Student: The target is an EthD domain-containing protein from Chloroflexota.

Target sequence: MASQTGYRTFNFSFIVSADKEKDWDEAFESHGEWMRETHSLIAKPDPTYGMLGTLVDYYISKAPEMKNPLDPSEGNTGNLIYTLNEVYTRPEGTEAHMEAAPSWKSFEKFLELVGESQATMVMHGEVIQSM

Starting minibinder sequence: SYAGVVRFNADGANTEENLLRLAAFFAQQVDVFAAAFPGDDSDTVRRFLATLERLTRITLDVVERRRQ

Predicted starting complex, target first:
Amino acid sequence: MASQTGYRTFNFSFIVSADKEKDWDEAFESHGEWMRETHSLIAKPDPTYGMLGTLVDYYISKAPEMKNPLDPSEGNTGNLIYTLNEVYTRPEGTEAHMEAAPSWKSFEKFLELVGESQATMVMHGEVIQSM
Amino acid sequence: SYAGVVRFNADGANTEENLLRLAAFFAQQVDVFAAAFPGDDSDTVRRFLATLERLTRITLDVVERRRQ
């Protein structure tokens, strides 16, 4: 059993207008390509990646925004919620990721998309429970 | 350990305001991080602070280009 307690995270949430879905899907596809080029998973280690090889998990999710998560019968707002999640075994991993982020060719376009959205960004979180 | 997680919310009136808040968010992390590790002059801390400064400048450059 591998406990992730003490690992460091990025957990981002973006509320996005539905008319921006194509732009966001494309940006996150590009982000995934960049991640696969520049990071390696701890489960498939490659020492050439240095601290970017401390990545444990990376996933992006998308779901419709509910008007009331406690009562689905109220329906959806018409927005989408994207989440971006990354887990690293140590803080040097999250730091290296931030240092490398400008090398992603769509990084500045992504900043513009963030500005057009309603974003909450937890950076350098600490894992306090895991299974 | 860091002194708490700094949360960014892009809930401003327009895109430029949100980008200015994001730049401020990166810049504010310098103060949060420095307060959590006072006097720490390691290469790791130095590189992280330099990264935050770079991200601040890049975000402000995006604002300036949008104003063009």

Tutor: Every verdict on binding here is calculated from a predicted structure, with nothing measured.

Student: The first step is F26P, in the binder's first helix, where the phenylalanine rests against target M123. What happens?

Tutor: Predicted affinity is about the same, so the starting design remains the baseline, the best design so far. P26 has no stable contact with the target, but binder F33 now meets target H124 and binder F37 meets target P91, which may compensate. Binder D41 also comes near the similarly charged target E92.

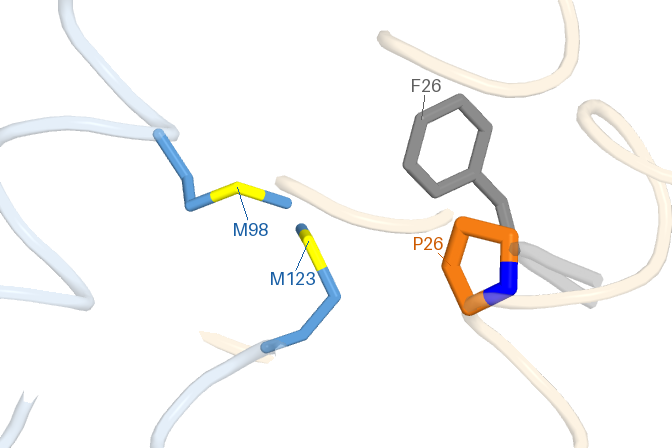
F26P beside target M98 and M123, with the old side chain gray, the new one orange and target residues blue. Dashes in these pictures mark polar contacts in a single prediction; the text counts only contacts that most of the models share.

Student: What about T51R? This threonine in the binder's second helix lies against target M98 and E99.

Tutor: It scores far below the baseline. R51 reaches target E95 and forms a salt bridge with E99, but leaves M98. Binder F26 and F48 also lose target M123 and H124, respectively. The long side chain probably fits poorly here, despite its complementary charge.

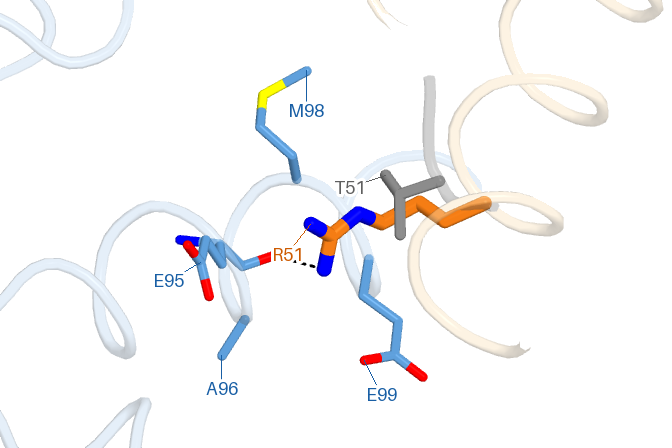
T51R with target E95, A96, M98 and E99.

Student: In the same helix, F48 touches target E95 and H124. How does F48Y fare?

Tutor: It is predicted to improve binding and becomes the baseline. Y48 lies against target E95 and M98 and hydrogen-bonds to H124. Binder F33 gains target E95, while binder F26 loses M123. The likely benefit is tyrosine's hydroxyl, which adds a polar bond while the ring continues to pack.

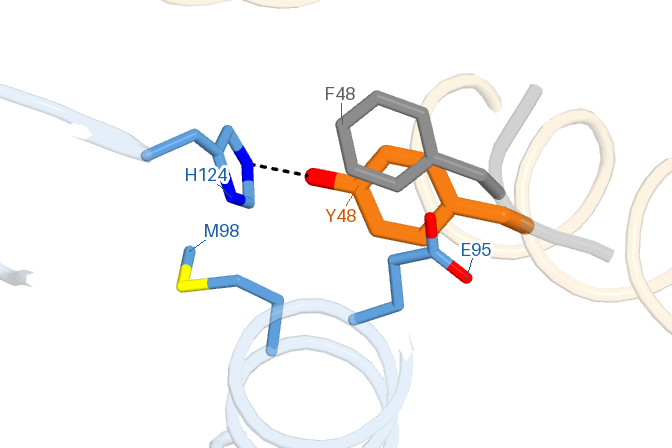
F48Y with target E95, M98 and H124.

Student: Next is N18Y/T51Y. N18, in the first helix, touches target G115 and hydrogen-bonds to its backbone, while T51 contacts target M98 and E99.

Tutor: The calculation strongly disfavors the pair. The binder cannot be placed reliably on the target, so there are no new contacts to interpret. Either ring might be too bulky for its site, but this step cannot separate their effects.

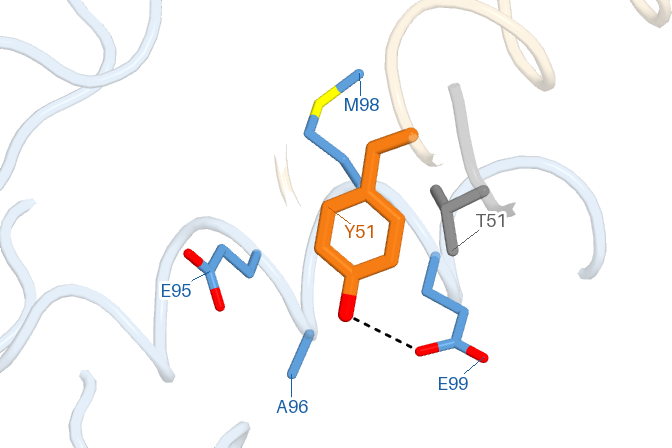
T51Y with target E95, A96, M98 and E99.

Student: And A3E/D11A? Both are in binder loops, with A3 grazing target M123, H124 and G125, and D11 just reaching target Q118.

Tutor: The result is level with the baseline, which stays. E3 only brushes target R8, M123 and H124, and A11 makes no lasting contact. Both positions seem peripheral.

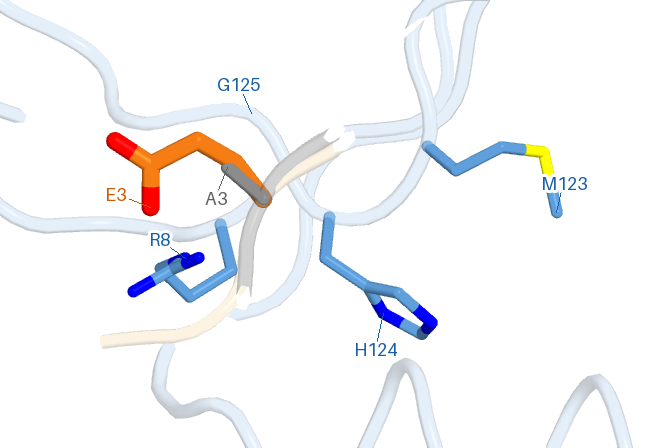
A3E with target R8, M123, H124 and G125.

Student: What does N18T do, replacing the asparagine that bonds to the backbone of target G115?

Tutor: Predicted affinity is lower. T18 still touches G115, but the hydrogen bond is gone, plausibly because threonine is too short to make it. Binder Y2 also loses target E95, and binder T15 loses E116. A new backbone bond between binder G12 and target S117 apparently cannot make up for this.

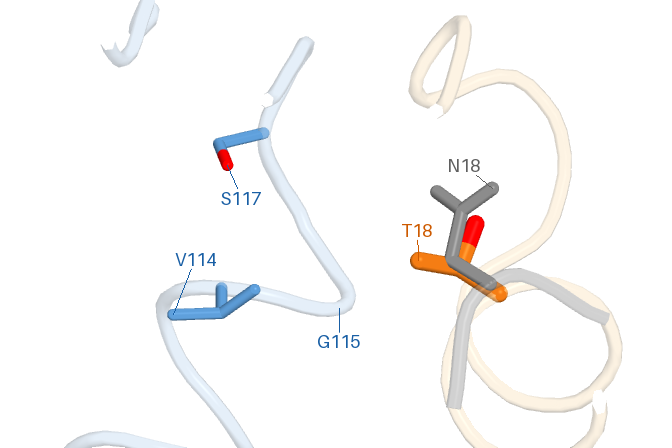
N18T with target V114, G115 and S117.

Student: L55, in the second helix, sits against target M98, P102 and F107. What comes of L55P?

Tutor: It is predicted to impair binding severely. P55 touches the same residues, but the hydrogen bonds from binder Y2 to target E95 and from binder Y48 to target H124 disappear. Proline lacks the backbone NH that a helix relies on, so it probably distorts this helix, at a cost that new packing by binder F26 and L52 does not repay.

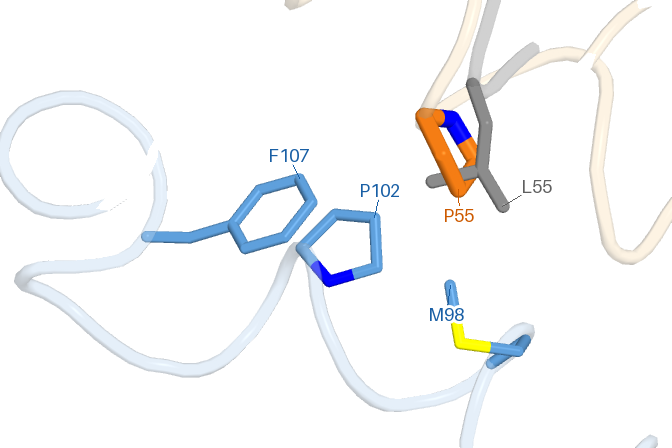
L55P with target M98, P102 and F107.

Student: How about V5G/L22N? V5, on the binder's strand, lightly contacts target T120, M121 and V122. L22, in the first helix, skims target L111 and M121.

Tutor: This variant falls far below the baseline, with no dependable predicted placement. Glycine may loosen the strand, and asparagine may put a polar group into a hydrophobic part of the fold. Either could be responsible, so slight target contact does not make a residue safe to replace.

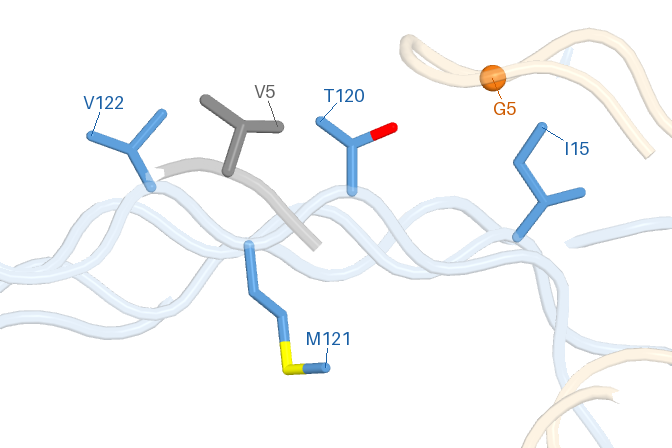
V5G, overlaid on the baseline's pose, with target I15, T120, M121 and V122.

Student: R47, in the second helix, forms a salt bridge with target E99. What is the effect of R47N?

Tutor: Predicted binding hardly changes, and the baseline keeps R47. N47 only just reaches E99, which suggests that this bridge contributes little, as is common for charge pairs exposed to water.

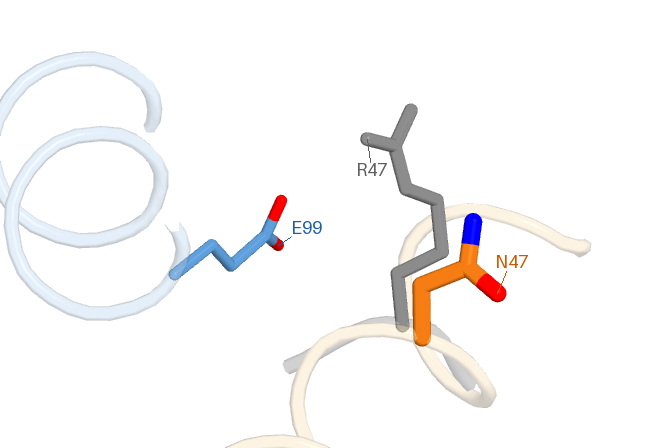
R47N with target E99.

Student: Then L55I, again replacing the leucine against target M98, P102 and F107?

Tutor: It scores alongside the baseline, so leucine stays. I55 holds M98 and F107 but drops P102. Binder F26 regains target M123, while binder Y2 loses E95. Unlike proline, isoleucine presumably supplies hydrophobic packing without disrupting the helix.

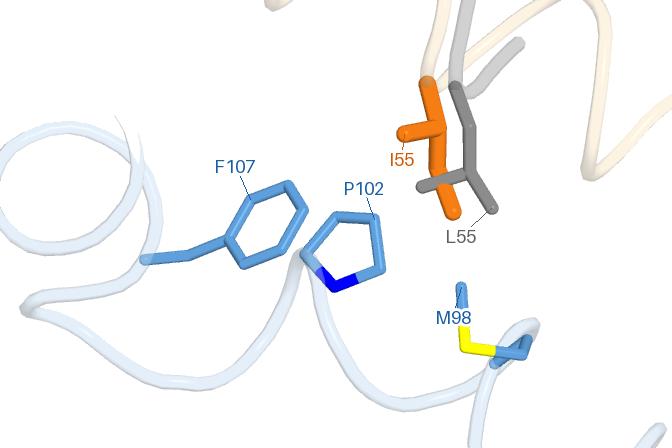
L55I with target M98, P102 and F107.

Student: G4L/L55W changes that leucine along with a strand glycine whose backbone pairs with target M123. How does it compare?

Tutor: The calculation has no clear preference, and neither substitution is kept. L4 retains the backbone bond and adds contact with target H124. W55 lies against target M98, A101, F107 and M123 and hydrogen-bonds to the backbone of M98. Other contacts appear too, but binder L19, F25 and F26 lose target L111, M123 and M98, respectively. The interface seems to accommodate the bulk by trading contacts.

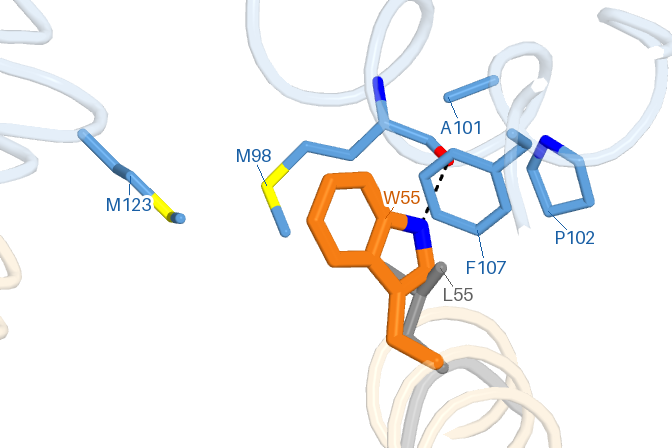
L55W with target M98, A101, P102, F107 and M123.

Student: T44, in the second helix, makes only glancing contact with target E92 and E95. What about T44R?

Tutor: This substitution is favored by the calculation and joins F48Y in the baseline. R44 lies along E92 and forms salt bridges with both glutamates. Arginine probably suits this acidic stretch of helix because it has the reach and positive charge that threonine lacks.

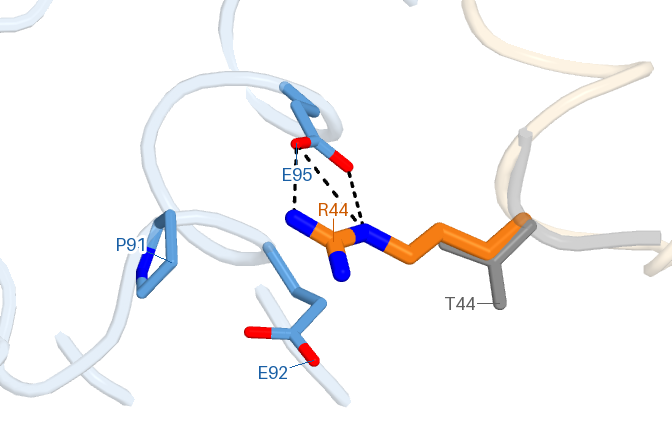
T44R with target P91, E92 and E95.

Student: The next step is F8L/N9G. In the baseline, strand residue F8 touches target V114, G115, A119 and M121 and pairs with the backbone of A119. Loop residue N9 brushes target Q118.

Tutor: Predicted affinity is higher, and both substitutions are carried forward. L8 keeps the backbone bond and the packing against A119 and M121, while G9 grazes target S117 and Q118. The contacts alone do not explain the gain. A smaller side chain or a more flexible loop might let the strand settle better, but neither substitution can be credited separately.

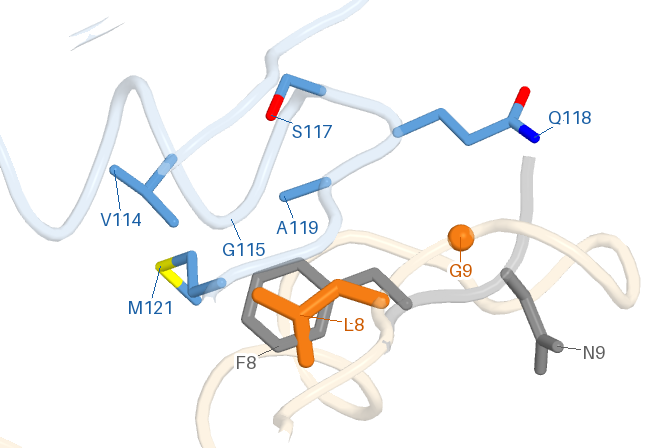
F8L/N9G with target V114, G115, S117, Q118, A119 and M121.

Student: What does F37H do, at a binder loop position with no persistent target contact?

Tutor: It leaves predicted binding essentially unchanged and is not adopted. H37 makes no persistent contact either, so the position probably lies outside the working interface.

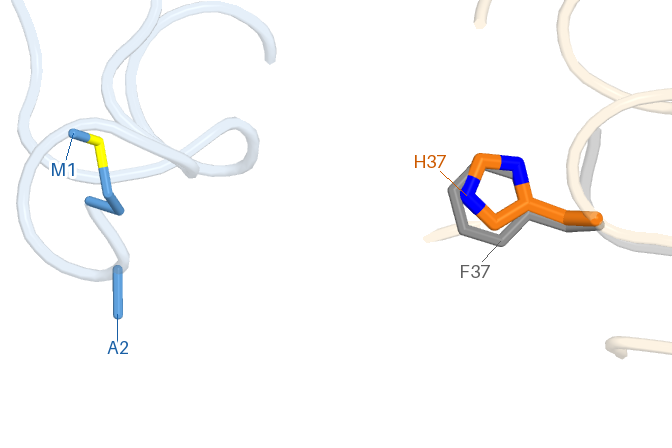
F37H with target M1 and A2.

Student: I58, in the second helix, meets target P102, F107 and E108. And I58Y?

Tutor: It roughly ties with the baseline, which keeps isoleucine. Y58 retains those contacts, adds target L111 and hydrogen-bonds to the backbone of E108. However, binder V62 and R66 both lose target E112, so the gains and losses may cancel.

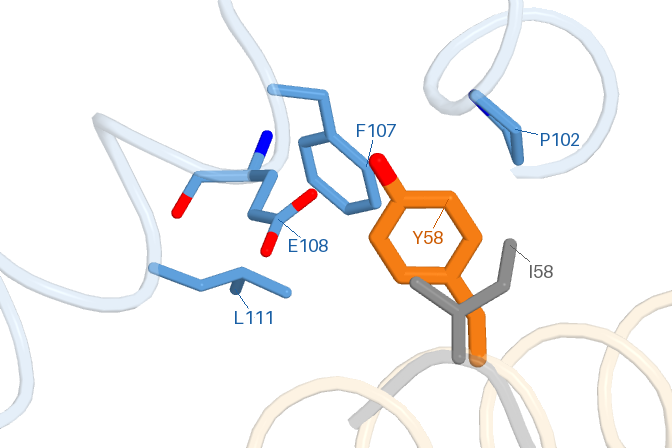
I58Y with target P102, F107, E108 and L111.

Student: How does A3S fare, where the loop alanine now skims target M123 and H124?

Tutor: It is neither favored nor disfavored by the calculation, so alanine remains. S3 sits more firmly against H124, but that small contact seems to matter little.

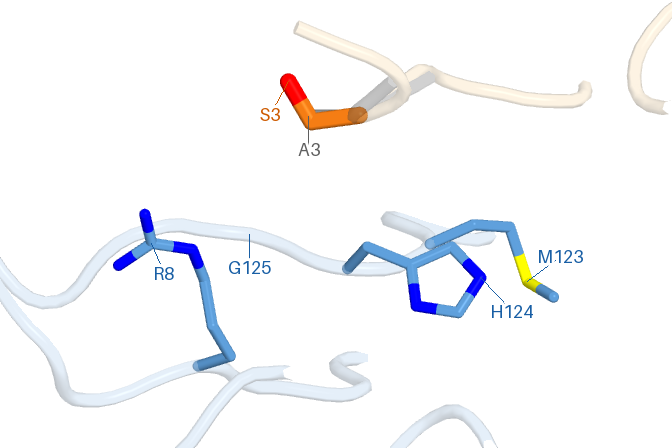
A3S with target R8, M123, H124 and G125.

Student: Consider R54Y/R65Y, both in the second helix. R54 rests on target P102, and R65 forms salt bridges with target E108 and E112.

Tutor: Predicted affinity holds about steady, and the baseline stands. Y54 still rests on P102, while Y65 has no regular target partner. A ring can apparently replace the arginine's packing at 54, and the bridges at 65 look dispensable.

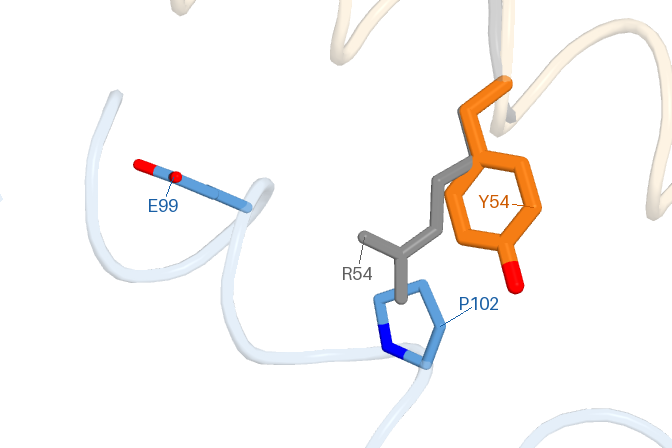
R54Y with target E99 and P102.

Student: And R65S alone, replacing the arginine that pairs with target E108 and E112?

Tutor: It scores about even with the baseline and is not kept. S65 loses both bridges, which supports the idea that they add little, perhaps because they are exposed near the helix end.

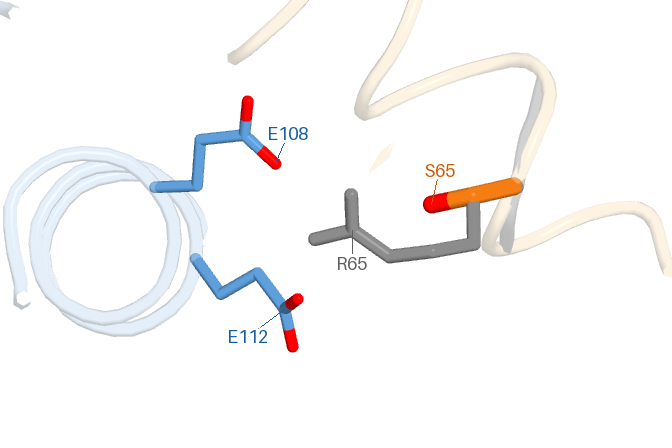
R65S with target E108 and E112.

Student: Which design ranks best overall?

Tutor: The one carrying F8L/N9G/T44R/F48Y. It scores far above the starting design, and its interface is predicted with confidence.

Its sequence is: SYAGVVRLGADGANTEENLLRLAAFFAQQVDVFAAAFPGDDSDRVRRYLATLERLTRITLDVVERRRQ

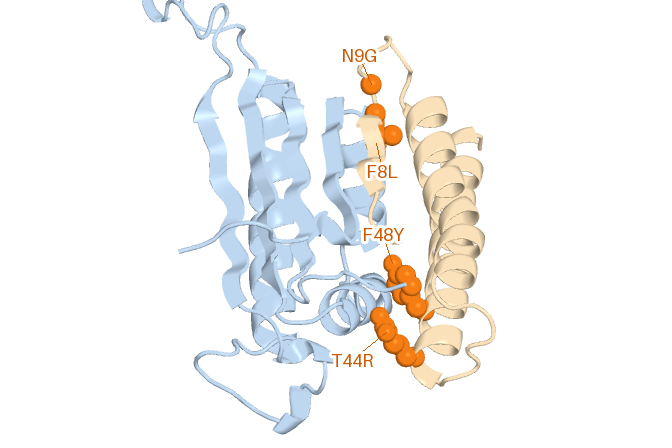
The whole final complex, with the target pale blue, the binder pale orange and the side chains that differ from the start as orange spheres.

Student: So what does this target want from a binder?

Tutor: The predictions favor a strand that pairs with the target's strand, flanked by helices that cover its hydrophobic patch and reach its glutamates. Binder G4, V6 and L8 make backbone bonds to target M123, M121 and A119, with leucine at 8 and glycine at 9 favored as a pair. In the first helix, asparagine at 18 bonds to the backbone of target G115, while hydrophobic L19, F25 and F26 cover target L111, M123 and M98.

In the second helix, the calculation favors a long, positive side chain at 44 for target E92 and E95, and tyrosine at 48 to bond with target H124. Small threonine does best of the residues tried at 51. Hydrophobic side chains at 55 and 58 cover target P102 and F107, with some freedom in size. Salt bridges depend on location, since those from binder 47 and 65 can each be removed at little predicted cost.

The predictions argue against arginine at 51, threonine at 18 and proline at 55, and against the combinations N18Y/T51Y and V5G/L22N. They suggest avoiding bulk where the binder already sits close to the target, and preserving the residues that may hold its strand and helices in shape.